Fitting an antibody to the helices and loop of a Dabb family protein

This site on a Dabb family protein posed a mixed chemical problem. Its helices offered nonpolar side chains to cover, while the adjoining loop and strand presented charges and backbone groups that needed polar partners. The binder was an antibody Fv, and numbering ran sequentially along each chain. All structures, and every verdict on whether an edit helped, hurt or left binding unchanged, came from computation rather than measurement.

Target: MIRHIVFWNLKEEAEGKTKEQNAAVIREGLEALVGKVDGLLMAEVRRNFNPGGMDLCLVSEFESKEALNAYQTNPLHVKVKEFVHKVVTDRAVTDCEL

Starting antibody: VH: QVQLQQPGAELVMPGASVKLSCKASGYTVTSGFTHWVKQRPGEGLEWIGEILPLIDYINDNQKFKGKATLTVDKSSSTAYMQLSSLTSEDSAVYYCARESSTKTPKDFREYWGQGTSVTVSS VL: DIQMTQSPSSLSASLGGKVTITCKASQDVGKSFAWYQHKPGKGPRLLIHYASILQPGIPSRFSGSGSGRDYSFSISNLEPVDIATYYCLQSRDTYTFGAGTKLELK

Here is the predicted structure of the unmutated complex.
């Protein structure tokens, strides 16, 4: 079982929306993949409430490394990722085995 | 709680267009996928397409490209499917469905309308 | 295109009995697979998604299994309310329903 954790910083405004509105779009877009993407066991996207650190956090879990790899090219995920790229400034990722 | 409302019937002329509605309540229509499904008399279910307007995502069955156009009006919480250039082959019941998902696959839900019967007059 | 072969096309069964319906996909669809119930005059009803996960409110006498290309759906302890047409669905790339299985009482 794989835990996939991603952090982002968001632009203050992008795509005609505020940072908070764009964070909600990312959350709703990624969480909508649960039950549709094979091998995706969990996804939660939450805002950082502290002034330090990064703006947004995804915690997700996958059945296997193979499932995580397939997710990277999944058409639904790719469409969400296209939006993310328009509204973020920085990204950090950690993939670990459970 | 999500409730999907569809008109019961539409009578339309050959060559015309019709815009079918699917109104959701109790949940925003933009937070999950909306699907459209066709069933001709005596036949099985056929998937037309899906829309997730939040990220401008539409995935259509190629058989229905040029025939069906999927949209969502966020202000009225209503999903629409427009059928163009109607023929007798388009006479069918059309269902809408809405997905709702969070956290895990066990939390996946799917809600259905009761269908709209479209009759294309001969 | 992914084709779905659902068998049988119709079933006749006794109350209290058990029935099994199968679907074979033309390609590997993994867990992108679901089972639906459809009654005349009503919308379809999702019973099982992700190959084997029961929806809330669906009795445990309904079950689904399978992976890859071969999927099975069963109803045990049949009740009058179970009379319906049942469809499998693959959802890997696009969505394809099986042709359906009409369940009738003996």
């Amino acid at each position: 079982m794989i835990r996939h954790i991603v952090f982002w910083n968001l632009k203050e405004e992008a795509e005609g929306k505020t940072k908070e509105q764009n964070a909600a779009v990312i959350r709703e877009g990624l969480e909508a993949l649960v039950g549709k993407v094979d091998g995706l066991l969990m996804a939660e996207v939450r805002r950082n409430f502290n002034p330090g650190g990064m703006d947004l956090c995804l915690v997700s879990e996958f059945e296997s490394k193979e499932a995580l790899n397939a997710y990277q090219t999944n058409p639904l995920h790719v469409k969400v990722k296209e939006f993310v790229h328009k509204v973020v400034t920085d990204r950090a990722v950690t993939d670990c085995e459970l | 709680q999500v409730q999907l409302q569809q008109p019961g019937a539409e009578l339309v002329m050959p060559g015309a267009s019709v815009k079918l509605s699917c109104k959701a309540s109790g949940y925003t229509v933009t937070s999950g996928f909306t699907h459209w499904v066709k069933q001709r008399p005596g036949e099985g279910l056929e998937w037309i397409g899906e829309i997730l307007p939040l990220i401008d995502y539409i995935n259509d069955n190629q058989k229905f490209k040029g025939k069906a156009t999927l949209t969502v009006d966020k202000s009225s919480s209503t999903a629409y499917m427009q059928l163009s250039s109607l023929t007798s082959e388009d006479s069918a019941v059309y269902y809408c469905a809405r997905e709702s998902s969070t956290k895990t696959p066990k939390d996946f839900r799917e809600y259905w309308g009761q269908g709209t019967s479209v009759t294309v007059s001969s | 295109d992914i084709q779905m072969t659902q068998s049988p096309s119709s079933l006749s069964a006794s109350l209290g009995g058990k029935v099994t319906i199968t679907c074979k996909a033309s390609q590997d669809v993994g867990k992108s697979f679901a089972w639906y119930q459809h009654k005349p005059g009503k919308g379809p009803r999702l019973l099982i998604h992700y190959a084997s996960i029961l929806q809330p409110g669906i009795p445990s006498r309904f079950s689904g299994s399978g992976s890859g290309r071969d999927y099975s759906f069963s109803i045990s302890n049949l009740e009058p309310v179970d009379i319906a047409t049942y469809y499998c669905l693959q959802s890997r790339d696009t969505y394809t329903f099986g042709a359906g299985t009409k369940l009738e009482l003996k």

In the starting model, heavy Leu54, Ile55 and Tyr57 lay against the target's helices, while heavy Phe33, Glu50 and Glu99 and light Tyr95 surrounded target Lys36. Each variant was compared with the current lead, the best design up to that point.

Variant 1. Light G30D, in CDR-L1, was predicted to bind far worse. The glycine had only grazed target Asp38, and with aspartate the complex could not be modelled reliably. Crowding or lost backbone freedom may have been responsible, perhaps compounded by repulsion between the carboxylates.

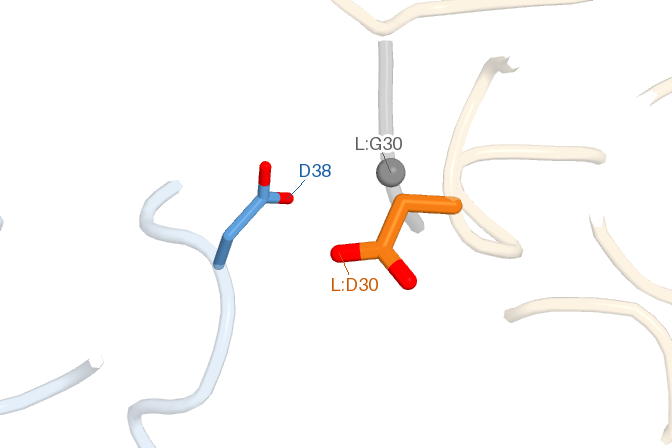
Light G30D near target Asp38, with the old side chain gray, the new one orange and target residues blue. Each close-up shows one of several predicted models, with close polar atoms joined by dashes; a bond that most other predictions lack is treated as absent in the text.

Variant 2. With heavy I55D, in CDR-H2, the modelled interaction got weaker. Isoleucine had rested against target Lys79 and Val80, whereas aspartate found no lasting partner, even in the lysine. Heavy Tyr57 also left target Leu76, although light Ser32 gained a hydrogen bond to the backbone of target Lys36. This helical patch seemed to prefer a nonpolar neighbor.

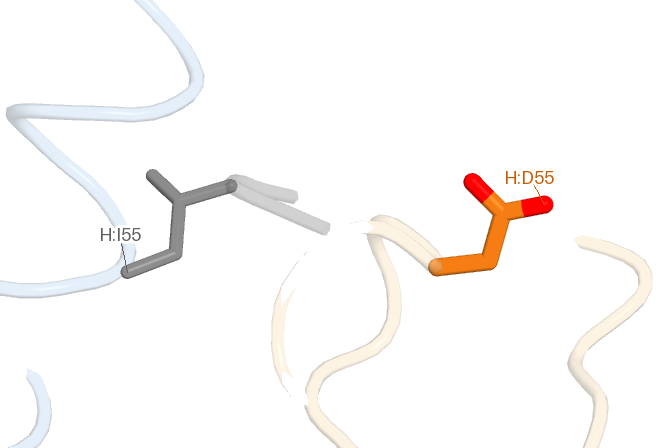
Heavy I55D, with the old binder laid onto the new pose and no target residue close enough to draw.

Variant 3. Heavy F33W, in CDR-H1, greatly underperformed in silico. Phenylalanine had sat against target Lys36 and Leu76, linking loop and helix. The tryptophan variant gave no trustworthy binding arrangement, suggesting that the larger ring did not fit there.

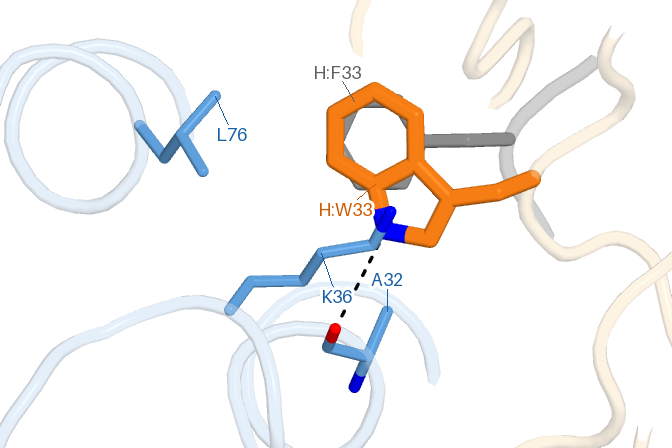
Heavy F33W with target Ala32, Lys36 and Leu76.

Variant 4. Heavy T102I, in CDR-H3, was expected to be a weaker binder. Both residues merely brushed target Glu31 and Val34, and heavy Leu54 lost its packing against target Val25. Giving up a hydroxyl near a carboxylate may have been unfavorable, but the contacts did not settle the cause.

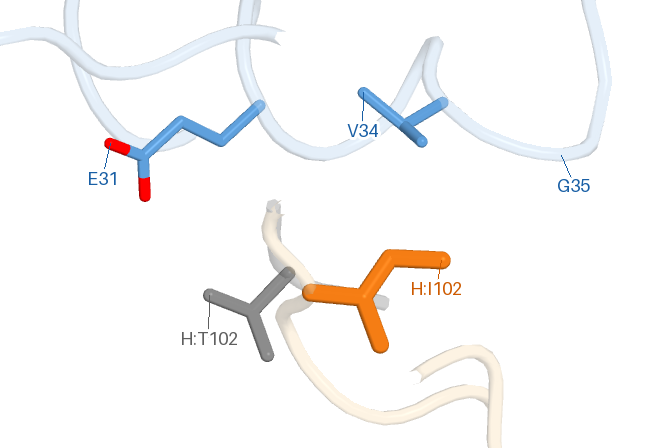
Heavy T102I with target Glu31, Val34 and Gly35.

Variant 5. Light G30R made the modelled interaction much weaker. Arginine could in principle have paired with target Asp38, which glycine had skimmed, but no dependable placement emerged. Since both charges had fared badly in this CDR-L1 position, size or backbone shape looked the likelier problem.

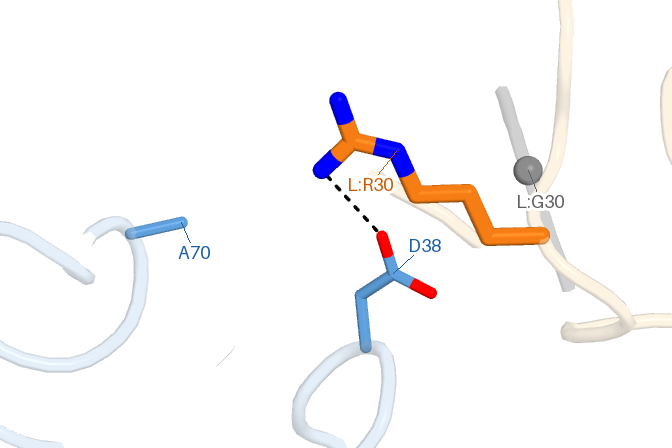
Light G30R with target Asp38 and Ala70.

Variant 6. Heavy S101G, in CDR-H3, was predicted to bind worse. Serine had hydrogen-bonded to the backbone of target Val34, while glycine made no persistent contact, and light Tyr50 stopped packing against target Gly35. The serine probably helped hold the antibody against the target loop.

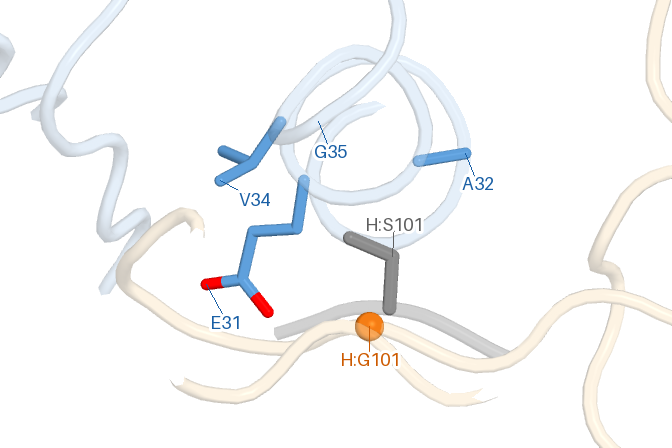
Heavy S101G with target Glu31, Ala32, Val34 and Gly35.

Variant 7. Heavy L52W, in CDR-H2, outperformed the starting antibody in silico and became the current lead. Leucine had scarcely reached target Ala32, but tryptophan spread across target Gly29, Ala32, Leu33, Leu76 and Val80. Its broad ring apparently covered nonpolar surface on both helices that leucine had left unused.

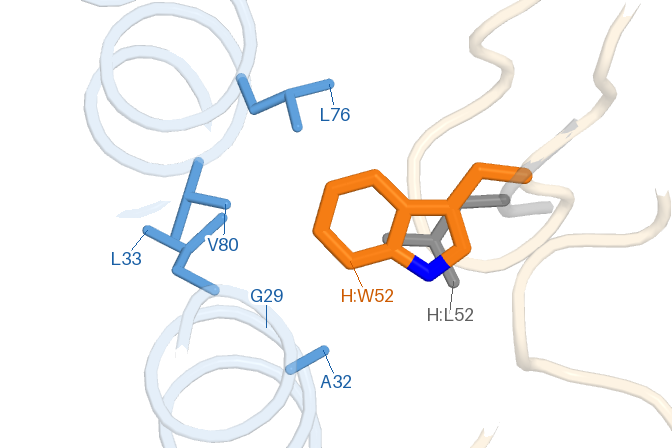
Heavy L52W with target Gly29, Ala32, Leu33, Leu76 and Val80.

Variant 8. Adding heavy Y57P, in CDR-H2, gave what was expected to be a far weaker binder. Tyrosine had leaned on target Leu76 and Lys79, and proline held neither. The current lead's hydrogen bond between heavy Ser31 and target Glu28 also disappeared. Besides removing the aromatic ring, proline may have distorted the backbone.

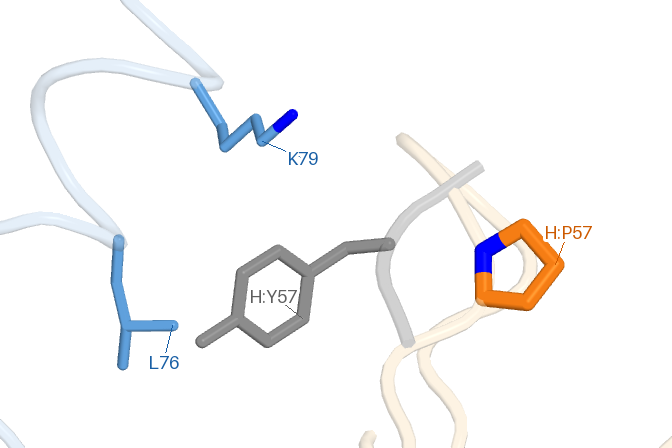
Heavy Y57P with target Leu76 and Lys79.

Variant 9. Heavy V29I, in CDR-H1, underperformed the current lead in silico. Neither residue consistently touched the target, so the contacts did not explain the result.

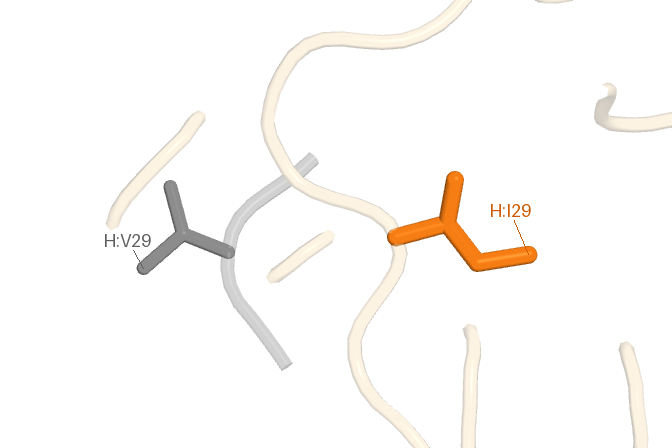
Heavy V29I, with the old binder overlaid on the new pose and no target residue within drawing range.

Variant 10. Heavy Y57W left predicted binding about level, and tyrosine stayed. Tryptophan preserved the CDR-H2 packing against target Leu76 and Lys79 and added Pro75, while light Tyr50 lost its packing against target Gly35. Either aromatic ring seemed adequate here, and wider coverage brought no net gain.

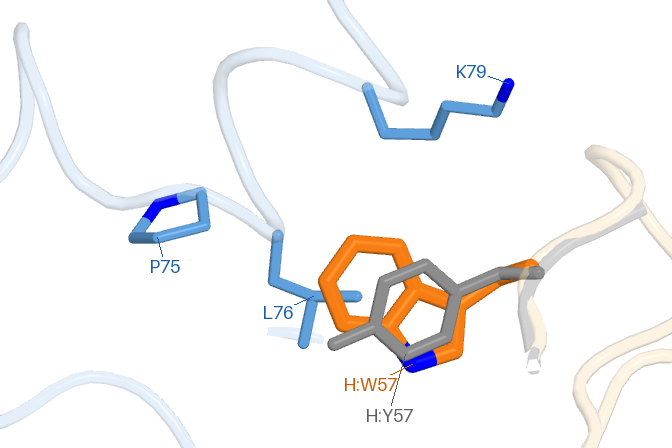
Heavy Y57W with target Pro75, Leu76 and Lys79.

Variant 11. Light G30H was predicted to bind much worse. Unlike glycine, histidine both packed against target Asp38 and hydrogen-bonded to it. However, the backbone of light Lys31 lost its own bond to that aspartate, and packing disappeared between heavy Glu99 and target Lys36 and between light Tyr50 and target Gly35. A side chain here apparently unsettled the surrounding interface.

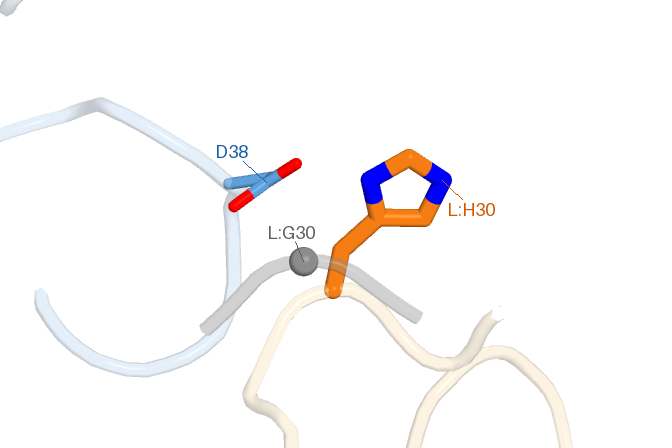
Light G30H with target Asp38.

Variant 12. With heavy I55V, the modelled interaction got much stronger, and this edit joined heavy L52W in the current lead. Valine, one carbon smaller, kept the contact with target Lys79 but gave up Val80, while heavy Trp52 ceased packing against target Ala32. These losses did not explain the gain. Possibly a smaller side chain that was still nonpolar let CDR-H2 settle with less strain.

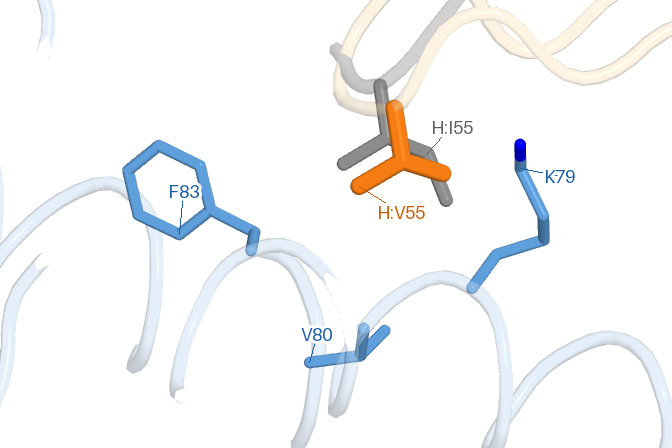
Heavy I55V with target Lys79, Val80 and Phe83.

Variant 13. Heavy K106R, in CDR-H3, roughly matched the current lead in silico and was not retained. Neither side chain engaged the target steadily, and the positive charge was conserved, which probably left little to change.

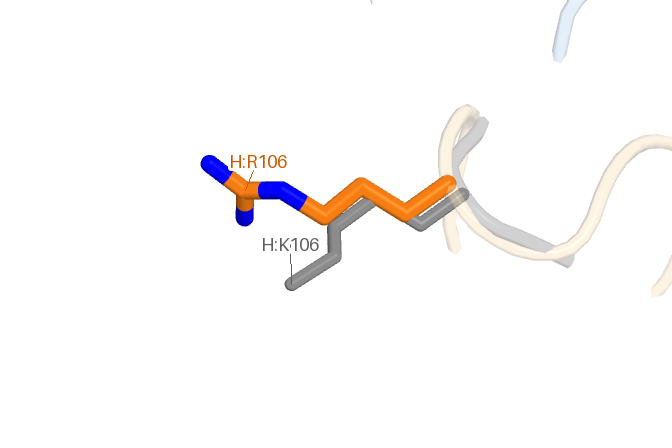
Heavy K106R, with no target residue near enough to show.

Variant 14. Light Y50S, in CDR-L2, was expected to be a weaker binder. In the current lead, tyrosine lay against target Gly35 and hydrogen-bonded to the backbone of target Val37, Gly39 and Leu40. Serine, presumably too short, did none of this. Also lost were hydrogen bonds from heavy Thr102 to target Glu31 and from light His49 to the backbone of target Gly35, along with heavy Thr104's packing against target Met42.

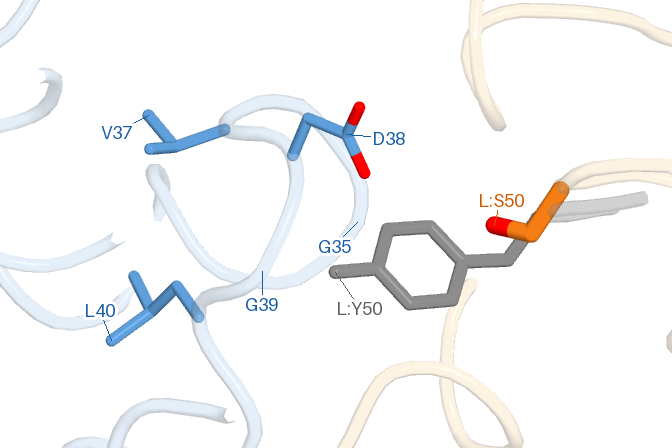
Light Y50S with target Gly35, Val37, Asp38, Gly39 and Leu40.

Variant 15. After heavy G32P, in CDR-H1, the modelled interaction was essentially unchanged, and glycine stayed. Both residues made only glancing contact with target Glu28. Heavy Ser31 lost its hydrogen bond to that glutamate, suggesting that the bond mattered little or that a stiffer loop compensated.

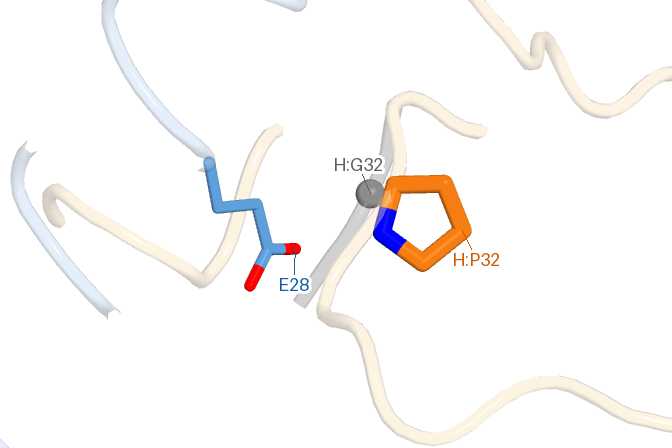
Heavy G32P with target Glu28.

The best design overall carried heavy L52W+I55V. Its interface was modelled with confidence, and it was predicted to bind far better than the starting antibody.

Final antibody: VH: QVQLQQPGAELVMPGASVKLSCKASGYTVTSGFTHWVKQRPGEGLEWIGEIWPLVDYINDNQKFKGKATLTVDKSSSTAYMQLSSLTSEDSAVYYCARESSTKTPKDFREYWGQGTSVTVSS VL: DIQMTQSPSSLSASLGGKVTITCKASQDVGKSFAWYQHKPGKGPRLLIHYASILQPGIPSRFSGSGSGRDYSFSISNLEPVDIATYYCLQSRDTYTFGAGTKLELK

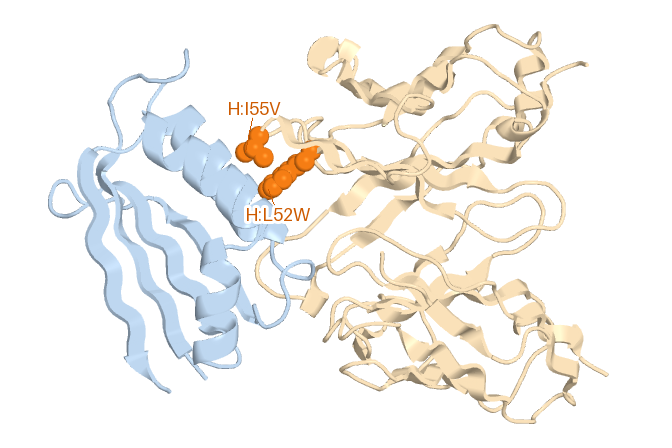
The whole final complex, with the target pale blue, the binder pale orange and the side chains of heavy L52W+I55V as orange spheres.

Against the target's helices, the predictions favored nonpolar side chains of well-matched size: a broad tryptophan at heavy 52, a compact valine at heavy 55 and an aromatic ring at heavy 57. Along the target loop, they favored side chains able to hydrogen-bond to its backbone, namely heavy Ser101 and light Tyr50, with a polar heavy Thr102 beside target Glu31. Heavy Glu50 and Glu99 formed salt bridges with target Lys36, and the backbone of heavy Lys103 paired with that of target Ala43, although no variant tested these positions.

The predictions argued against replacing light Gly30 with a charged or bulky residue, enlarging heavy Phe33 or Val29, and placing aspartate at heavy 55 or proline at heavy 57. Overall, they favored a better nonpolar fit over the helices with the polar network around the loop preserved.